User: How does an antibody grip a patch crowded with lysines and arginines, with a few glutamates and little hydrophobic surface beyond a leucine and a tryptophan? The site belongs to a DNA polymerase beta domain protein region from Methanomicrobiaceae.

Target: MYQMCRINIEESEGSFESLKLEIKRLAGKIRLRWNVERIILYGSVARGDYNEASDVDLLVVADFKERFHKRPGEIMEMTELPVEAICYTKEEFGEMLKRQNSFVCTILDEGILI

Starting antibody Fv: VH: QVQLQESGPGLVKPSETLSLTCTVSGFSIEDNTWHWVRQAPGKGLEWLGVIDQDYFSEYNTPFTSRLTISVDTSKNQFSLKLSSVTAADTAVYYCARGDGSDLAHWGQGTLVTVSS VL: EIVLTQSPDFQSVTPKEKVTITCRASQSVSSYLHWYQQKPDQSPKLLIKHASTLESGIPSRFSGSGSGTDFTLTINSLEAEDAATYYCQQGYSARLTFGQGTKLEIK

Computed backbone of the complex, before any changes:
């Protein structure tokens, strides 16, 4: 899988609105394959301080059947966006919350639910 | 308990638009995905398309030019419009609720006959 | 388009016997393969989801197996009420597809 896609910042008016629409389209495709508990956009795109080199950072909690490290590839194949996905099952996510995993807690604090 | 009920005219003239509505109770249309599936008499199941609450939709390839699926969240309903129908569109039409990729809840189906 | 081919198209079976129905996908669908039963004049009913998970309320004589491209629905000790048409369906693609169906009848 080749991931040299870049966020298009150079388009005229509406570039950020276009990016949001593409992210919503991706979320729709994700929901068609998996029973999704939540999808959270985080990182620079969520903060609005992104550039052409930025990843679209997503946390996806769903009923994945794949092994953990295979899950991001399934999502990357659905889109031309430069997605960096972290994918947990509901059970895995619940365990990380119980252990107060700092990465997950940061995402919940800073992220945008989509 | 989840219930889906198809409604609409049972007879449609050739070249006109087939229009059906699925009324959902027991679940909010703003959750999950909502599908249309049809079955011609004596034939197998044919998936037509899907929509979610954010109006993302996908259609089966042969239908992309004449099929529209829409949602009315205020009525907890979703609808199908299939334009330019022929006798080949005579079928039982089912609505269904998707739970990820599996279709666990189905309406009882409604027969639509395309005839002059 | 992911094509699902079921085998056999039709089978006449003696009660109490084991029945095996296969579904072959034209490309890998991972474990996103589901099985449905449809009796005459009824809506389809989900039996097995994700290749092998039995839906709540479905008798334990039904089971499923497989991943990738080759899947099997098994009915251990067929009962008279199992006479129906069975469909596989893949949900790996955003565009769902069904197999052509397998009709089971009782001898």
């Amino acid at each position: 899988m080749y991931q040299m896609c870049r966020i298009n910042i150079e388009e005229s008016e509406g570039s950020f609105e276009s990016l949001k629409l593409e992210i919503k389209r991706l979320a729709g495709k994700i929901r068609l394959r998996w029973n999704v508990e939540r999808i959270i956009l985080y990182g620079s795109v969520a903060r609005g301080d992104y550039n052409e080199a930025s990843d679209v950072d997503l946390l996806v909690v769903a009923d994945f059947k794949e092994r953990f490290h295979k899950r991001p590839g399934e999502i990357m194949e659905m889109t031309e966006l430069p997605v960096e996905a972290i994918c947990y099952t509901k059970e895995e996510f619940g365990e990380m919350l119980k252990r107060q995993n700092s990465f997950v807690c940061t995402i919940l604090d800073e992220g945008i639910l989509i | 308990q989840v219930q889906l009920q198809e409604s609409g005219p049972g007879l449609v003239k050739p070249s006109e638009t087939l229009s059906l509505t699925c009324t959902v109770s027991g679940f909010s249309i703003e959750d999950n995905t909502w599908h249309w599936v049809r079955q011609a008499p004596g034939k197998g199941l044919e998936w037509l398309g899907v929509i979610d609450q954010d109006y993302f939709s996908e259609y089966n390839t042969p239908f992309t030019s004449r099929l529209t699926i829409s949602v009315d969240t205020s009525k907890n309903q979703f609808s199908l419009k299939l334009s330019s129908v022929t006798a080949a569109d005579t079928a039982v039409y089912y609505c269904a609720r998707g739970d990820g990729s599996d279709l666990a809840h189905w309406g009882q189906g409604t027969l639509v006959t395309v005839s002059s | 388009e992911i094509v699902l081919t079921q085998s056999p198209d039709f089978q006449s079976v003696t009660p109490k016997e084991k029945v095996t129905i296969t579904c072959r996908a034209s490309q890998s669908v991972s474990s996103y393969l589901h099985w449905y039963q449809q009796k005459p004049d009824q809506s389809p009913k989900l039996l097995i989801k994700h290749a092998s998970t039995l839906e709540s309320g479905i008798p334990s004589r039904f089971s499923g197996s497989g991943s990738g491209t080759d899947f099997t629905l098994t009915i251990n000790s067929l009962e008279a009420e199992d006479a129906a048409t069975y469909y596989c369906q893949q949900g790996y693609s955003a565009r769902l597809t069904f197999g052509q169906g397998t009709k089971l009848e009782i001898k």

Model: Lysine and arginine have carbon stems as well as charged tips, so a binder can lie against the stems while leaving the tips to water or polar partners. The structures and binding effects here are all computed estimates that would need experimental confirmation. Numbering runs sequentially along each chain, and binder residues are labelled heavy or light.

User: Light Y92, in CDR-L3, rests against target R33 and makes a backbone hydrogen bond with it. Is it correct to say that light Y92E outperforms the starting design?

Model: No, it is predicted to underperform badly. The candidate has no reliable placement on the target, so its contacts are unknown. Losing the ring against R33 probably hurts, as may bringing an acid toward target E74 and E77.

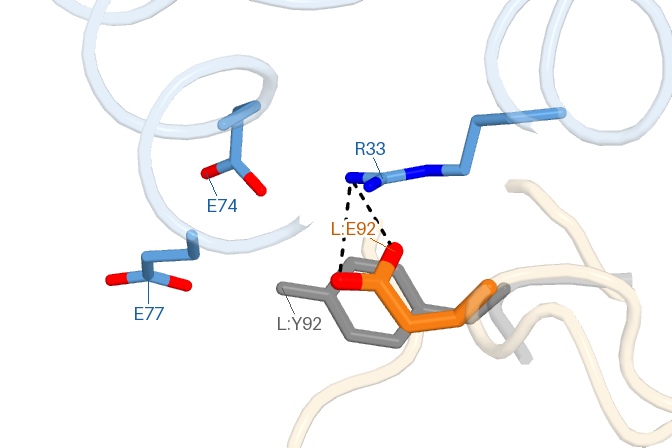
Light Y92E near target R33, E74 and E77, with the old side chain gray, the new one orange and target residues blue. Dashes in these pictures mark polar contacts in a single prediction; a bond that most other predictions lack is treated as absent in the text.

User: Light S31 grazes target K65, and light H50, in CDR-L2, leans on it. What's the verdict on light S31V with light H50Y?

Model: Unfavorable: much weaker predicted binding, with no dependable bound structure. Valine removes a hydroxyl and tyrosine needs more room than histidine, but the pair doesn't reveal which swap is responsible.

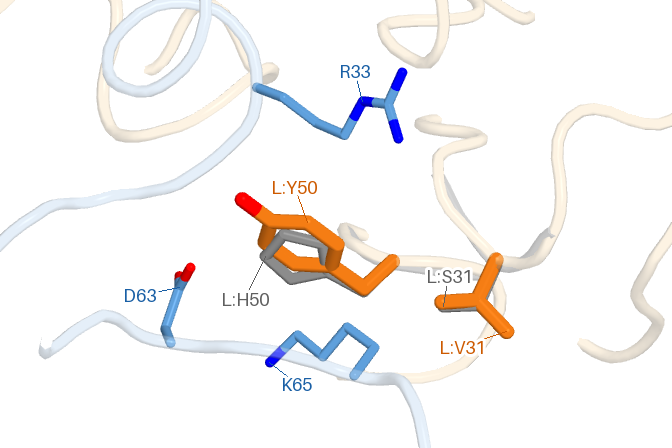
Light H50Y and S31V laid onto the earlier design's pose, near target R33, D63 and K65.

User: Heavy V50, in CDR-H2, touches target L32, while light S30 has no lasting contact. Could heavy V50F with light S30G give a tighter hold?

Model: No, the modelled hold is far looser, and the binding geometry is uncertain. Phenylalanine may crowd the target leucine, or glycine may loosen CDR-L1; this candidate cannot separate the two.

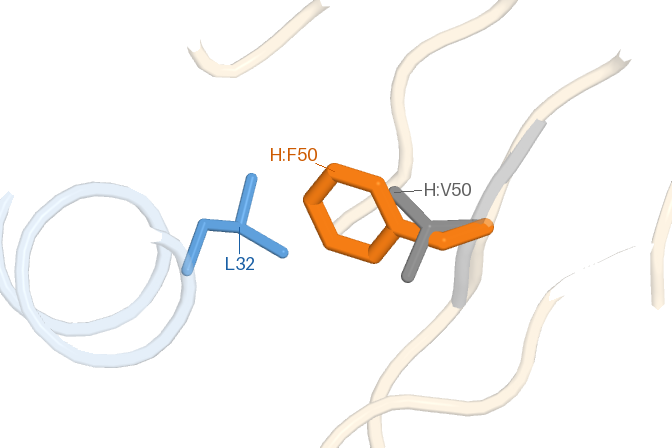
Heavy V50F laid onto the earlier design's pose, beside target L32.

User: Heavy F56, also in CDR-H2, lies across target R25, G28, K29 and L32. Heavy F56M: good idea or bad idea?

Model: Bad idea; predicted binding drops, and no clear docking emerges. Target G28 has no side chain, leaving a shallow spot on the helix that a flat ring plausibly covers better than flexible methionine.

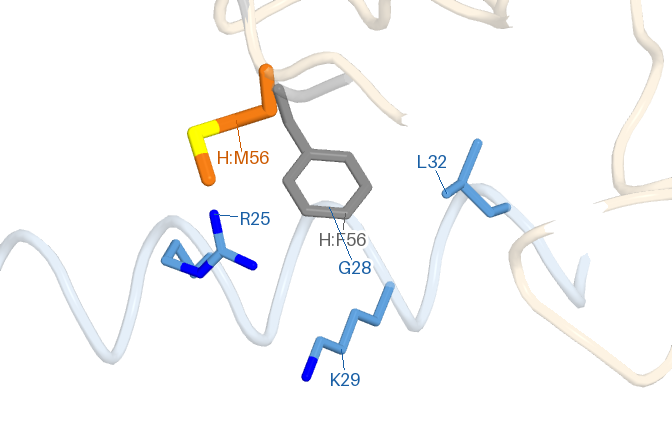
Heavy F56M with target R25, G28, K29 and L32.

User: Its neighbour, heavy Y55, makes no consistent contact. Does heavy Y55D make the binder stick better?

Model: Yes, it improves computed binding and becomes the running best. The aspartate makes no consistent contact either, so direct interactions don't explain the gain. A negative charge may simply suit this positive patch from a distance.

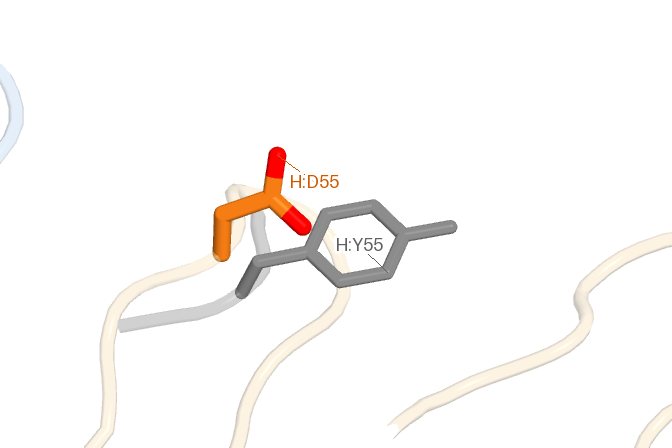
Heavy Y55D, with no target residue close enough to be drawn.

User: Light Y32, in CDR-L1, nestles against target R33, W34, K65 and E66, hydrogen bonding to W34 and E66. Is light Y32R worse than the running best?

Model: Yes, far worse in the prediction, with no trustworthy bound arrangement. Arginine probably cannot reproduce the tyrosine's combination of ring packing and hydrogen bonds, and it brings positive charge toward target R33 and K65.

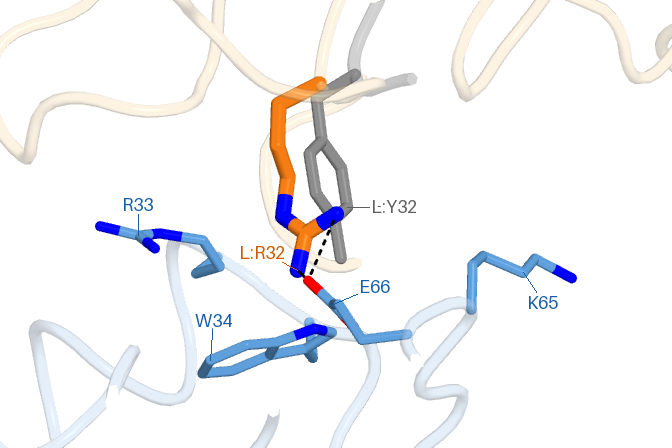
Light Y32R among target R33, W34, K65 and E66.

User: Light H50 meets target K65, and light Y92 holds target R33. Does light H50N combined with light Y92E outperform the running best?

Model: No, it is expected to underperform by a wide margin. Light N50 still meets K65. Light E92 forms a salt bridge with R33, but gives up the packing and backbone hydrogen bond and sits near the like charge of target E74. Target L32 also trades contact with heavy T33 for light L96. Since light Y92E also does badly alone, it is the likelier cause: a salt bridge need not repay lost packing and nearby repulsion.

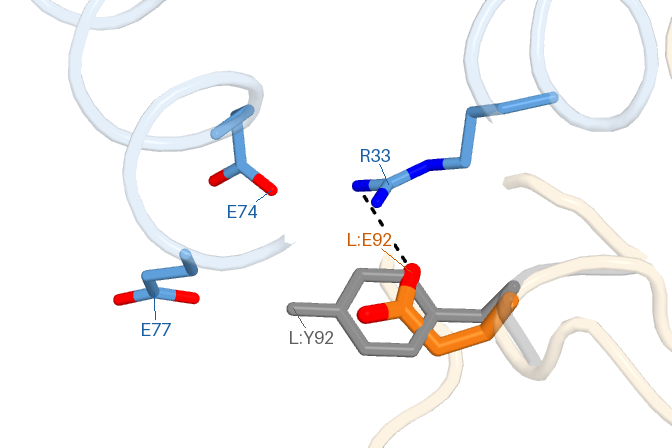
Light Y92E with target R33, E74 and E77.

User: Heavy S57, in CDR-H2, has no stable contact with the target. What's the verdict on heavy S57T?

Model: Indifferent: no real change in predicted binding, so the running best keeps serine. Threonine also stays clear of the target, and its extra methyl apparently finds nothing to engage.

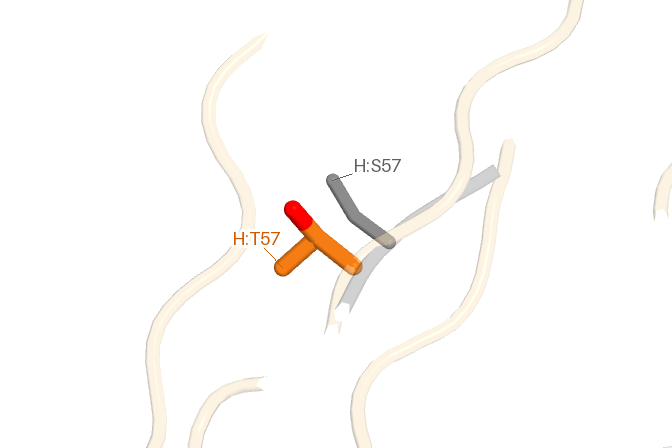
Heavy S57T, with no target residue near enough to show.

User: Heavy E30, in CDR-H1, likewise has no regular partner. Could heavy E30T tighten the hold?

Model: No, the modelled hold stays similar, and the swap is not kept. Threonine gains no partner, while heavy D54 loses a contact with target K24 at no evident cost. Apparently not every binder acid matters against this positive site.

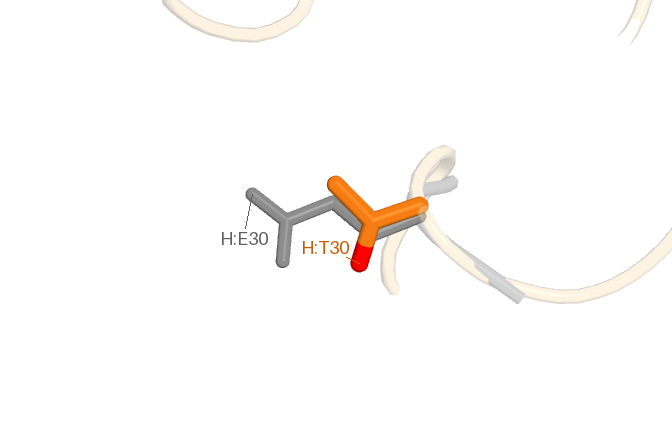
Heavy E30T, with no target residue within drawing range.

User: Neither heavy S57 nor light L96, in CDR-L3, reliably reaches the target. Heavy S57T plus light L96W: good idea or bad idea?

Model: Good idea; predicted affinity rises, and both swaps join heavy Y55D in the running best. Light W96 now presses against target L32 and heavy T57 brushes target R25, while light Y32 loses its packing against target E66. Because heavy S57T alone changes little, the tryptophan probably supplies the gain, its larger ring reaching a hydrophobic side chain that leucine doesn't reliably cover.

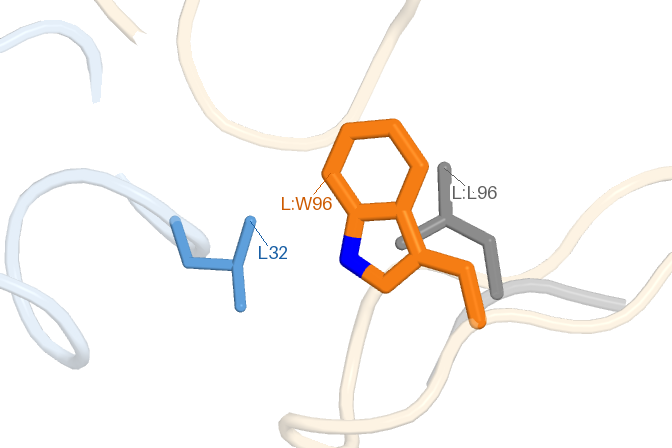
Light L96W beside target L32.

User: Heavy V50 also sits against target L32. Does heavy V50I make the binder stick better?

Model: No, it makes computed binding worse. Isoleucine still touches L32, and light Y32 regains its packing against target E66, so the contacts offer no clear explanation. Perhaps even one extra carbon strains the fit around the leucine.

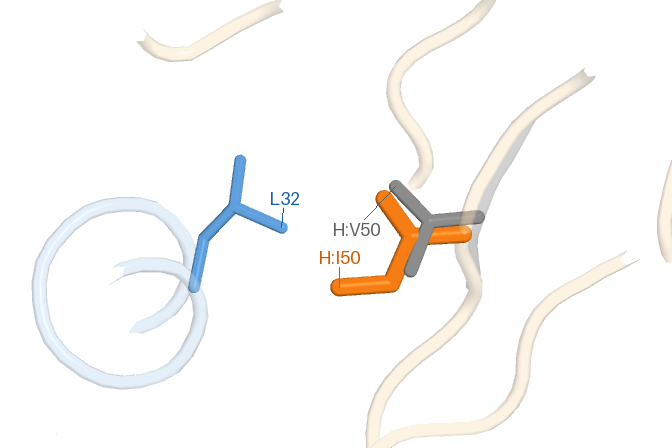
Heavy V50I beside target L32.

User: Light H50 still rests on target K65. Is light H50V worse than the running best?

Model: No, they're predicted to be comparable, and histidine stays. Valine keeps the contact with K65, which suggests that modest packing is enough here and the histidine ring is dispensable.

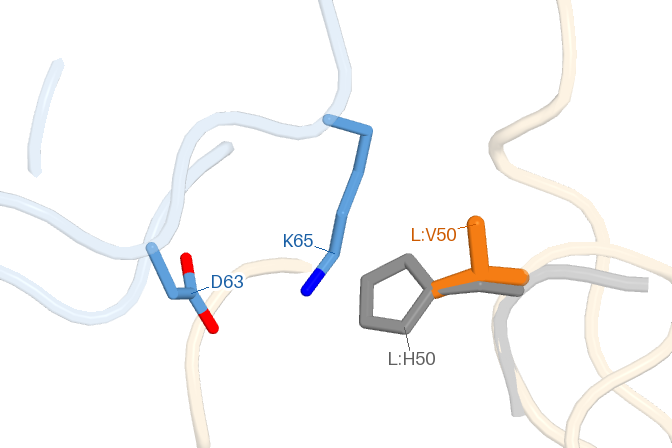
Light H50V near target D63 and K65.

User: Heavy S101, in CDR-H3, fits against target R33, and their backbones share a hydrogen bond. Is it correct to say that heavy S101L outperforms the running best?

Model: No, it is predicted to fall far behind, without a well-defined complex. A hydrogen bond between backbones requires a close approach, which the bulkier leucine may prevent.

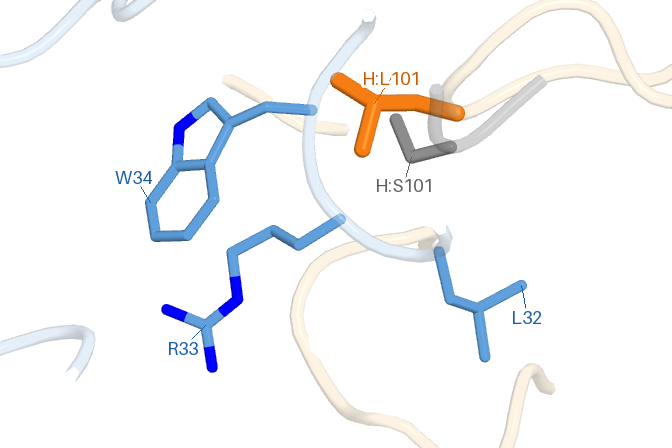
Heavy S101L with target L32, R33 and W34.

User: Back at heavy V50, which contacts target L32, what's the verdict on heavy V50W?

Model: Unfavorable: much weaker computed binding, and no convincing placement. Isoleucine, tryptophan and phenylalanine (the last in a paired swap) all trail valine here, consistent with a space too tight for anything larger. Tryptophan seems to suit target L32 from light position 96, but not from this direction.

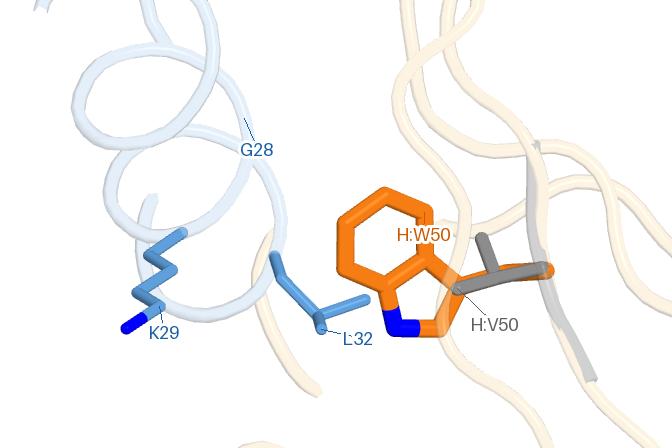
Heavy V50W laid onto the earlier design's pose, near target G28, K29 and L32.

User: Heavy D54 skims target K24 and R31, and light W96 covers target L32. Could heavy D54G with light W96L give a tighter hold?

Model: No, a looser hold is predicted. Neither new residue keeps a lasting contact, and heavy F56 slips off target K29, although heavy D99 gains packing against target N35 and light Y32 against target E66. Uncovering L32 is a plausible cost, given the earlier gain with tryptophan, but removing an acid near two basic residues may contribute too.

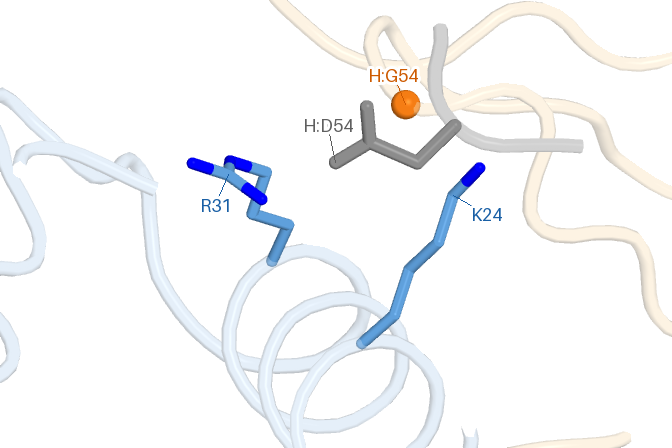
Heavy D54G near target K24 and R31.

User: Heavy G100, in CDR-H3, lightly traces the target from R31 through N35, while heavy D54 just reaches target K24 and R31. Heavy D54G plus heavy G100R: good idea or bad idea?

Model: Bad idea; predicted binding drops sharply, and the complex is too uncertain to read contacts from. Arginine may not fit where glycine runs so near the target, and both swaps make the binder more positive against a positive patch. Neither is tested alone, so the blame can't be assigned.

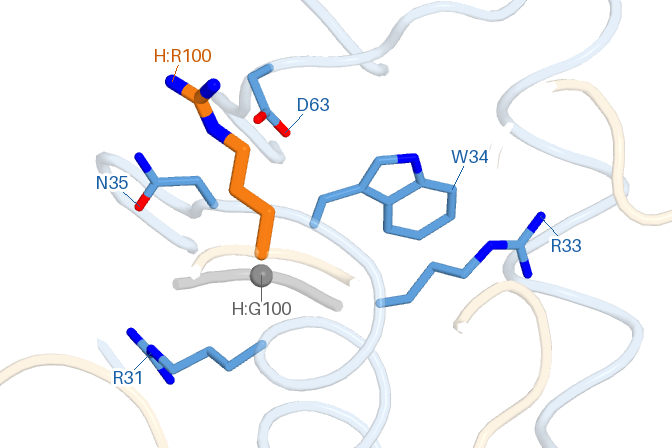
Heavy G100R with target R31, R33, W34, N35 and D63.

User: Which candidate ranks highest overall?

Model: The one carrying heavy Y55D, heavy S57T and light L96W. It is predicted to bind far better than the start, with a confidently modelled interface.

Its sequence: VH: QVQLQESGPGLVKPSETLSLTCTVSGFSIEDNTWHWVRQAPGKGLEWLGVIDQDDFTEYNTPFTSRLTISVDTSKNQFSLKLSSVTAADTAVYYCARGDGSDLAHWGQGTLVTVSS VL: EIVLTQSPDFQSVTPKEKVTITCRASQSVSSYLHWYQQKPDQSPKLLIKHASTLESGIPSRFSGSGSGTDFTLTINSLEAEDAATYYCQQGYSARWTFGQGTKLEIK

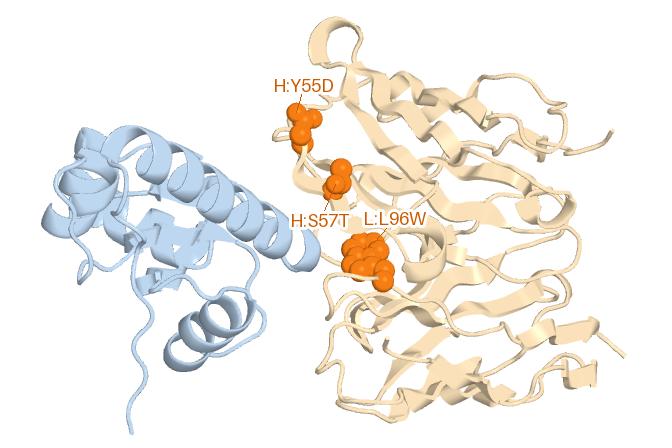
The whole final complex, with the target pale blue, the binder pale orange and side chains that differ from the start as orange spheres.

User: So what does this target want from a binder?

Model: The predictions favor a fitted hydrophobic surround for target L32: a flat aromatic ring at heavy 56, a small valine at heavy 50 and a large tryptophan at light 96. Around target R33 and the neighbouring loops, they favor tyrosines at light 32 and 92, which combine packing with hydrogen bonds. They also favor a small residue at heavy 101, and possibly heavy 100, so that the backbones can meet.

At the modelled rim, heavy E58 forms a salt bridge with target R25, heavy D99 hydrogen bonds to target N35, and heavy T33 and Q53 lie against target R31. Aspartate is preferred to tyrosine at heavy 55 despite making no steady contact, while heavy 30, heavy 57 and light 50 tolerate some change.

The predictions argue against extra bulk at heavy 50 or 101, against arginine at light 32 and perhaps heavy 100, and against trading the light 92 tyrosine for an acid, even one that can form a salt bridge.